The target is a baseplate J/gp47 family protein from Lachnospiraceae.

Target sequence: MTVGGTVHVVITDSDDYGEASSTLVQYVQQTLDPEETAGEGYGLAPIGHVVSVASASPVSIEVKTTVTFEEGHNWSNTKAAIAEAVDAYFLELRKNWSETSQTIVRVSQIENRILGVDGVVDVTGTKLNGTASNMTLTEFCIPKLGGVSA

Starting minibinder: DVEEAFFKAADEALSSKDENVVFELKSEDGTEHTASIRRTKEGRLIVSLKRSSEKLDLSRPVIIEASDDKSIEAERAILRFLIKEFFKEVEAAQ

The two are predicted to dock like this:
């Protein structure tokens, strides 16, 4: 007699690669193995196998950094562009989340992206959730930009 | 076709003891297709299905964790579902 097992499937949202909506999770769950008949083979998964579907877990990251601006630029008129540049880096990380066992959010990458914003001269002292070092996320976690500030 | 190549990559990943199965195709118009299916030391399947071009950049990162190796039939069903859904998304976006 073959003994079946459990299978856990972890997905992200199809649009922004963030936390998958309950609607998306439920669609995948009901297609693979309907919860009301778990393991009974009423979905695509064969009988004897229980499939559970969940979203990757977002980790909100506050980026605090010291920026030196050109004349005519300041935090107030440049913050939106800075946040957009950092958010694009986080999006890249989420798009490739499954390719590594742990996602690493790198201070140098964030600073490089901020330096590319028009009006920025220098970037120093960057902290991620209060720590001046790279952040290694645990398994099944994805980075989400919580905010950028001075 | 590219979808069939993705199915073959999935079958190879499940039937092989090799650590990593990667299919890549870059077309002359710059469109790239990638299927990467890798089994970790812990037994997890790490799946990345990608298609990128100037107008469309789709990525489907998924992790599949089975309790034992007798779950291969379930893993196969899940991979085939993911590949079919991926190409439905590609078709709908064009």
């Amino acid at each position: 007699m073959t003994v079946g097992g459990t299978v856990h499937v972890v997905i992200t949202d199809s649009d922004d690669y963030g936390e998958a909506s309950s609607t998306l999770v439920q669609y995948v769950q009901q297609t693979l193995d309907p919860e009301e008949t778990a393991g009974e083979g009423y979905g695509l998964a064969p009988i004897g196998h229980v499939v559970s579907v969940a979203s990757a877990s977002p980790v909100s990251i506050e980026v605090k950094t010291t920026v030196t601006f050109e004349e005519g630029h300041n935090w107030s008129n440049t913050k939106a562009a800075i946040a957009e540049a950092v958010d694009a880096y986080f999006l890249e990380l989420r798009k490739n989340w499954s390719e590594t066992s742990q996602t690493i959010v790198r201070v140098s990458q964030i600073e490089n992206r901020i330096l590319g914003v028009d009006g920025v001269v220098d970037v120093t002292g960057t902290k991620l959730n209060g720590t001046a070092s790279n952040m290694t996320l645990t398994e099944f976690c994805i980075p989400k930009l919580g905010g950028v500030s001075a | 076709d590219v979808e069939e190549a993705f199915f073959k990559a999935a079958d190879e990943a499940l039937s092989s003891k090799d650590e990593n199965v990667v299919f890549e195709l870059k077309s002359e118009d710059g469109t790239e297709h990638t299927a990467s299916i890798r089994r970790t030391k812990e037994g997890r399947l790490i799946v990345s299905l990608k298609r990128s071009s100037e107008k469309l950049d789709l990525s489907r990162p998924v992790i599949i964790e089975a309790s034992d190796d007798k779950s291969i039939e379930a893993e196969r069903a899940i991979l085939r579902f993911l590949i079919k859904e991926f190409f439905k998304e590609v078709e709908a976006a064009q």

Every structure and every change in binding described here is predicted, not measured.

Is predicted binding enhanced by asparagine in place of the binder's Ser59, which contacts the target's Tyr17 and Lys95?

Result: No, it is essentially unaltered, so the starting design remains the template. Asparagine keeps those contacts, though binder Lys50 loses a hydrogen bond to target Asn96.

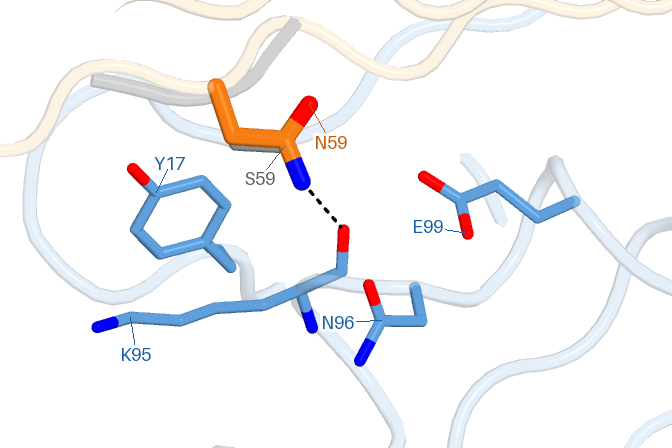
Asparagine (orange) in place of Ser59 (gray), with target Tyr17, Lys95 and Asn96 in blue. These views use one predicted model apiece and draw its polar contacts as dashes; the text goes by what most predictions agree on, which may be fewer bonds.

Gain, loss or no change from lysine in place of Arg60, which rests against target Ser14?

Result: A large predicted loss. The mutant cannot be placed reliably on the target. Lysine keeps the positive charge, and arginine's modest contact does not explain the drop.

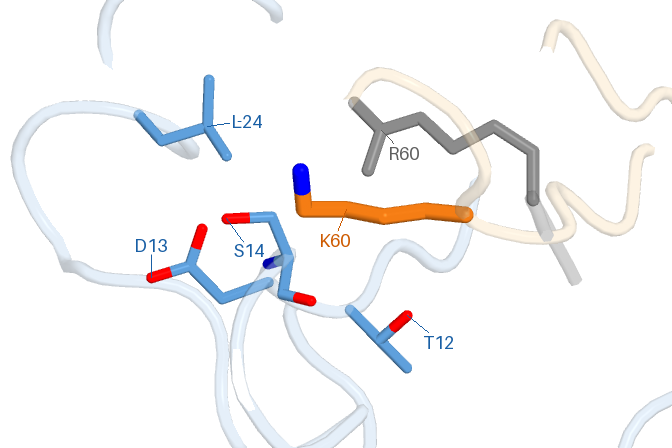
Lysine in place of Arg60, with target Thr12, Asp13 and Ser14.

Is a mutant with glutamate in place of Asp57 and leucine in place of Ile78 worth synthesizing? Asp57 grazes target Tyr17 and Lys95, while Ile78, on the binder's second helix, nestles among target Val7, Val9, Leu32 and Val51.

Result: No, it is predicted to bind far worse. Glutamate makes no lasting contact, and leucine loses Val7 and Val51. Leucine's branching may suit this hydrophobic patch poorly, though either substitution could be responsible.

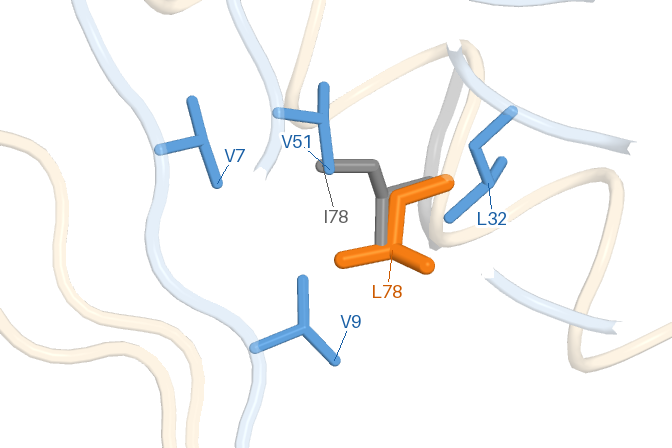
Leucine in place of Ile78, with target Val7, Val9, Leu32 and Val51.

Would the modelled binder hold more firmly with methionine in place of that same Ile78, plus tyrosine in place of Glu65, whose backbone pairs with target His8?

Result: No, it is expected to hold less firmly. Methionine reaches the same residues as isoleucine and tyrosine adds packing against His8, while binder Ser59 stops packing against target Tyr17. These contacts single out neither substitution.

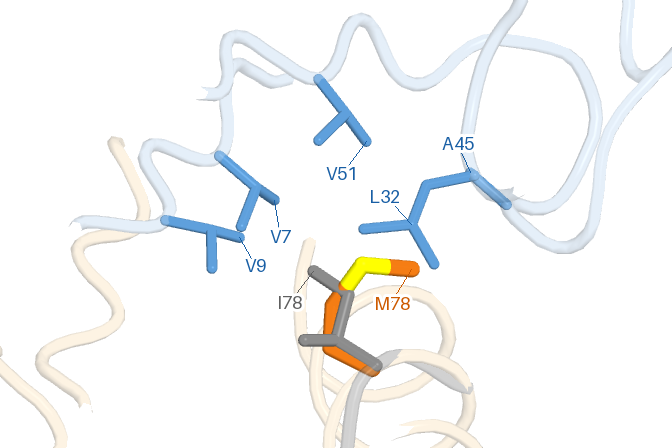
Methionine in place of Ile78, with target Val7, Val9, Leu32 and Val51.

Does methionine in place of Val62, a fourth-strand residue lying against target Ile11, favor or disfavor predicted binding?

Result: It strongly disfavors predicted binding. Methionine only skims the target, and binder Val47, Ser48 and Lys50 lose hydrogen bonds to it. The longer side chain may disturb how the sheet sits.

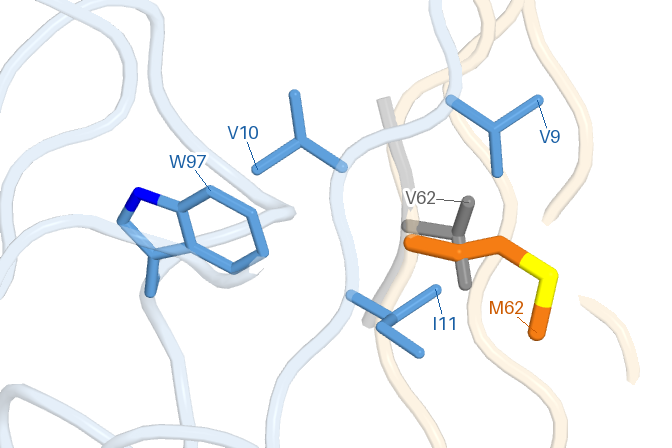
Methionine in place of Val62, with target Val10, Ile11 and Trp97.

Could asparagine in place of Val62, beside target Ile11, give a tighter hold?

Result: No, the computed hold is far looser, with no trustworthy placement. Taken with methionine, this suggests the site needs a compact, nonpolar, strand-friendly side chain.

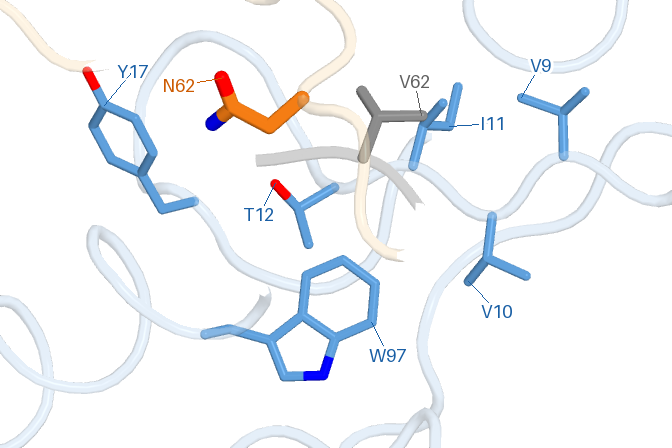
Asparagine in place of Val62, overlaid on the template's pose, with target Val10, Ile11 and Trp97.

Is predicted binding enhanced by serine in place of Ile46, which leans on target Ser98 from the third strand?

Result: Yes, predicted binding is enhanced, and this mutant becomes the template. Serine hydrogen-bonds to Ser98's backbone, and binder Ser59 and Pro61 settle against target Lys95. Either the new bond or the reduced bulk could be helping.

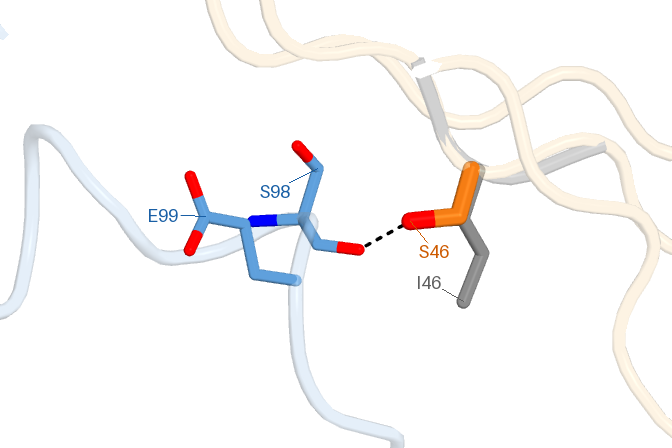
Serine in place of Ile46, with target Ser98 and Glu99.

Gain, loss or no change from serine in place of Glu85, a helix residue that touches and hydrogen-bonds to target Tyr27?

Result: No appreciable predicted change, so Glu85 stays. Serine gives up the Tyr27 contacts, which apparently contribute little.

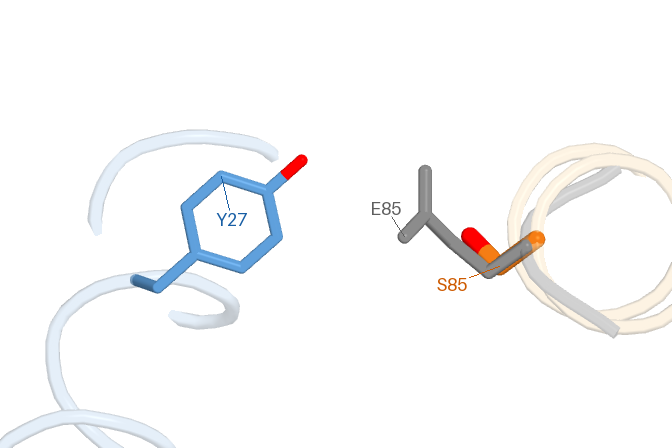
Serine in place of Glu85, with target Tyr27.

Is a mutant with alanine in place of Ser46, now hydrogen-bonded to target Ser98, worth making?

Result: Probably not; predicted binding looks unchanged, and Ser46 stays. Alanine loses the bond and only brushes Ser98, suggesting that the earlier gain comes mainly from shedding isoleucine's bulk.

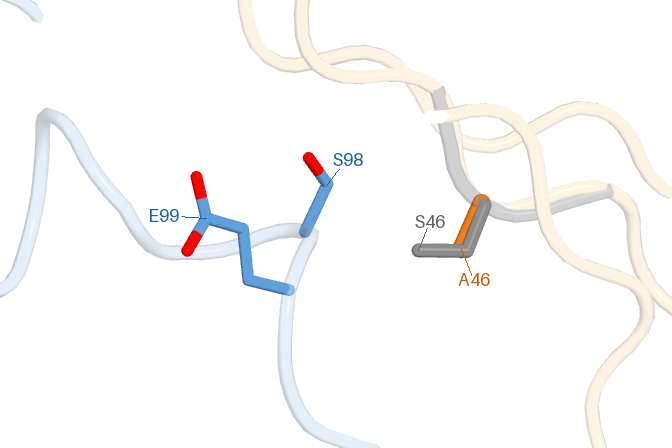
Alanine in place of Ser46, with target Ser98 and Glu99.

Would the binder hold more firmly with histidine in place of Arg38 and arginine in place of Lys70? Arg38 hydrogen-bonds to the backbone of target Glu99, and Lys70 grazes target His49 from a loop.

Result: No, the modelled hold is about as firm, and neither is kept. Histidine hardly reaches Glu99 and arginine finds no stable partner, so the original contacts seem dispensable.

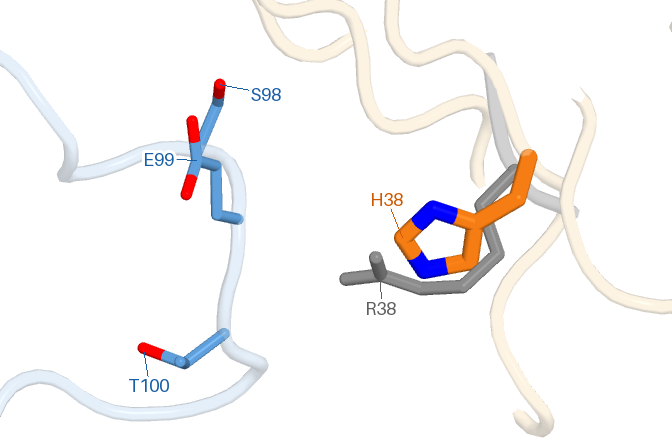
Histidine in place of Arg38, with target Ser98, Glu99 and Thr100.

Does tyrosine in place of Ala74, where the second helix meets target His49, favor or disfavor predicted binding?

Result: It disfavors predicted binding. Yet tyrosine spreads over target Val7 and the Pro46 to His49 loop, hydrogen-bonding to Ile47 and His49. These added contacts do not explain the loss; accommodating the ring may strain the fit.

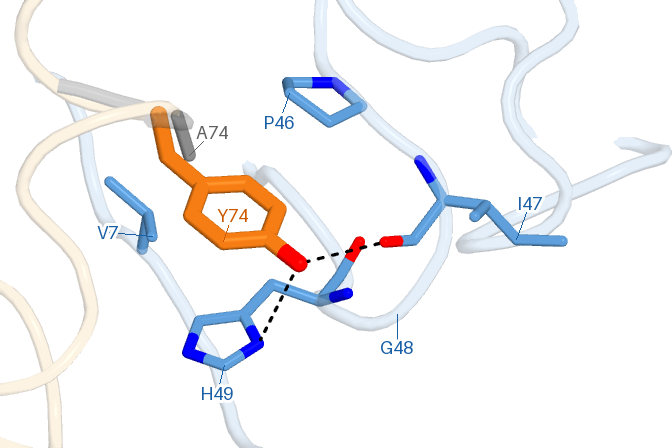
Tyrosine in place of Ala74, with target Val7, Pro46, Ile47 and His49.

Could phenylalanine in place of Glu73, a helix residue just within reach of target Pro46, tighten the hold?

Result: No, the computed hold stays similar, and Glu73 remains. The ring also only skims Pro46, probably too peripheral to matter.

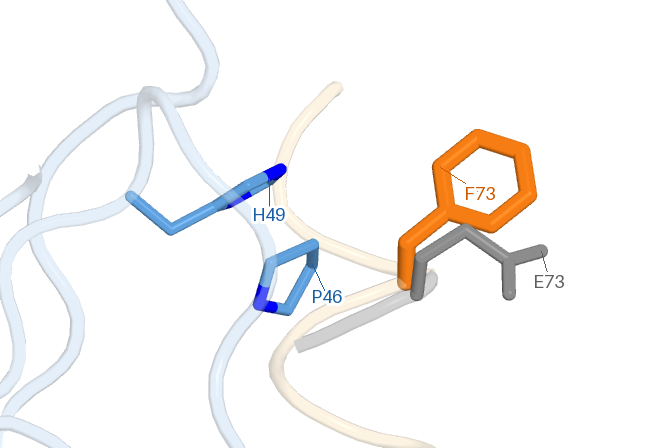
Phenylalanine in place of Glu73, with target Pro46 and His49.

Is predicted binding enhanced by tryptophan in place of Lys50 and methionine in place of Phe81? Lys50 hydrogen-bonds to target Asn96 and forms a salt bridge with target Glu99; Phe81 sits against target Val28, Thr31, Leu32 and Leu44.

Result: No, predicted binding is diminished. Tryptophan trades those polar bonds for packing against target Lys95 and Asn96, while methionine keeps phenylalanine's partners. The cost could lie in the lost bonds, the missing phenyl ring or both.

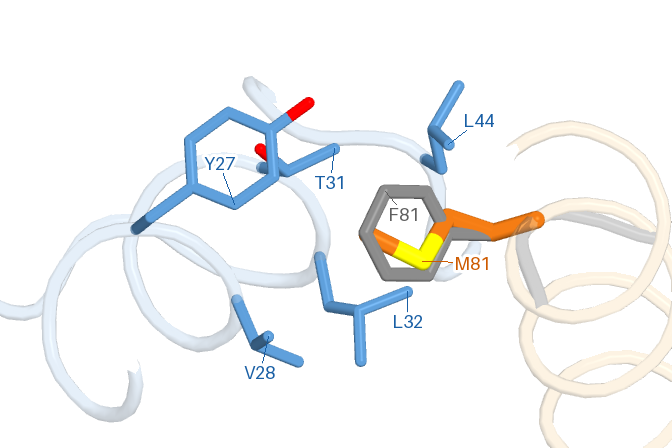
Methionine in place of Phe81, with target Val28, Thr31, Leu32 and Leu44.

Gain, loss or no change from lysine in place of Thr40 and phenylalanine in place of Leu82, where neither original residue consistently touches the target?

Result: A predicted gain, and both substitutions enter the template. Lysine merely brushes target Glu99, while phenylalanine reaches from the helix to target Val9 and Ile11, and binder Val62 loses its Ile11 contact. Fuller hydrophobic packing is a plausible reason, though neither substitution is tested alone.

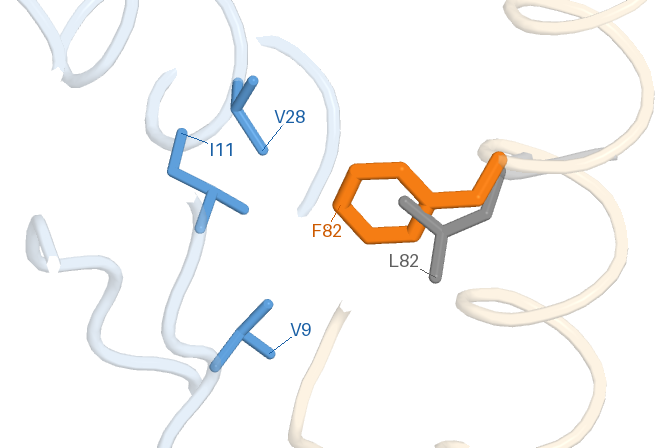
Phenylalanine in place of Leu82, with target Val9, Ile11 and Val28.

Is it worth synthesizing a mutant with arginine in place of Phe81, the ring against target Val28, Thr31, Leu32 and Leu44?

Result: No, it is expected to bind far worse. Arginine reaches target Tyr42 but loses Val28 and Leu44, and binder Glu85 lets go of target Tyr27. A charge probably suits this greasy patch badly, and a new salt bridge from binder Lys40 to target Glu139 does not compensate.

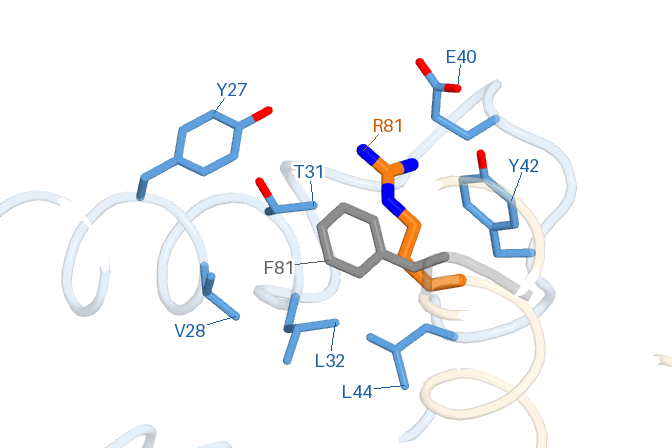
Arginine in place of Phe81, with target Val28, Thr31, Leu32, Tyr42 and Leu44.

Would the binder hold more firmly with arginine in place of Lys40, which lightly touches target Glu99 from the second strand?

Result: No, the predicted hold is about as firm, so Lys40 stays. Arginine adds a hydrogen bond to Glu99's backbone, perhaps worth little in competition with water.

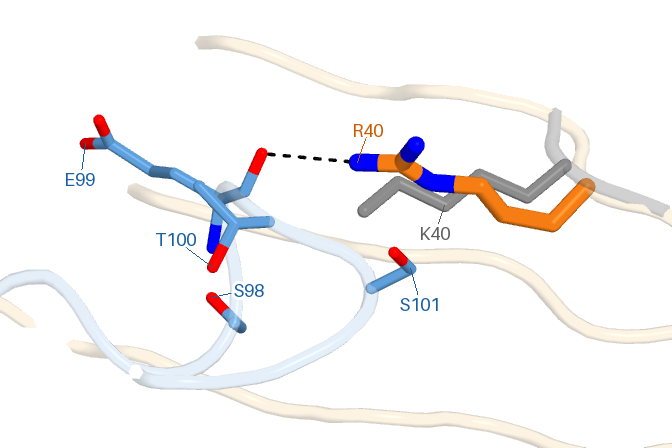
Arginine in place of Lys40, with target Ser98, Glu99 and Thr100.

The best design, predicted to bind better than the start, carries lysine in place of Thr40, serine in place of Ile46 and phenylalanine in place of Leu82.

Final sequence: DVEEAFFKAADEALSSKDENVVFELKSEDGTEHTASIRRKKEGRLSVSLKRSSEKLDLSRPVIIEASDDKSIEAERAILRFFIKEFFKEVEAAQ

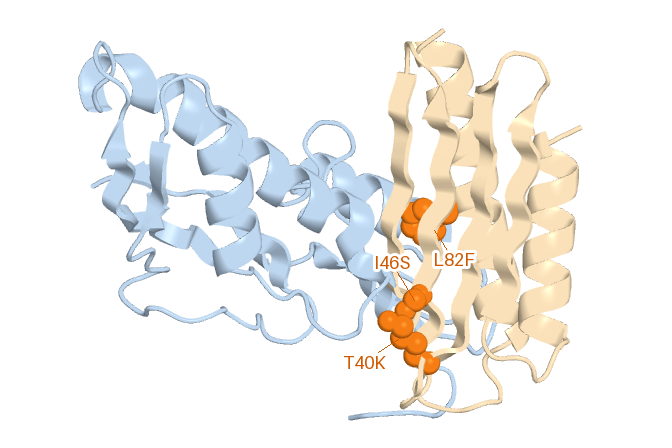
The final complex, with the target pale blue, the binder pale orange and the substituted side chains as orange spheres.

The predictions favor a binder that pairs its backbone, at Ile63, Glu65 and Ser67, with target Val10, His8 and Thr6. Its helix covers the target's hydrophobic face with large nonpolar side chains: Ile78, Phe81 and probably Phe82. Against target Asn96, Ser98 and Glu99, the favored binder has a small residue at position 46 and retains polar Ser48 and Lys50.

The predictions also favor keeping the binder's compact Val62 and, for unclear reasons, Arg60, while avoiding a bulky ring at 74 or a positive charge at 81. Binder positions 38, 40, 59, 70, 73 and 85 tolerate the substitutions tried. On this target, a side chain that fits appears to matter more than an extra hydrogen bond.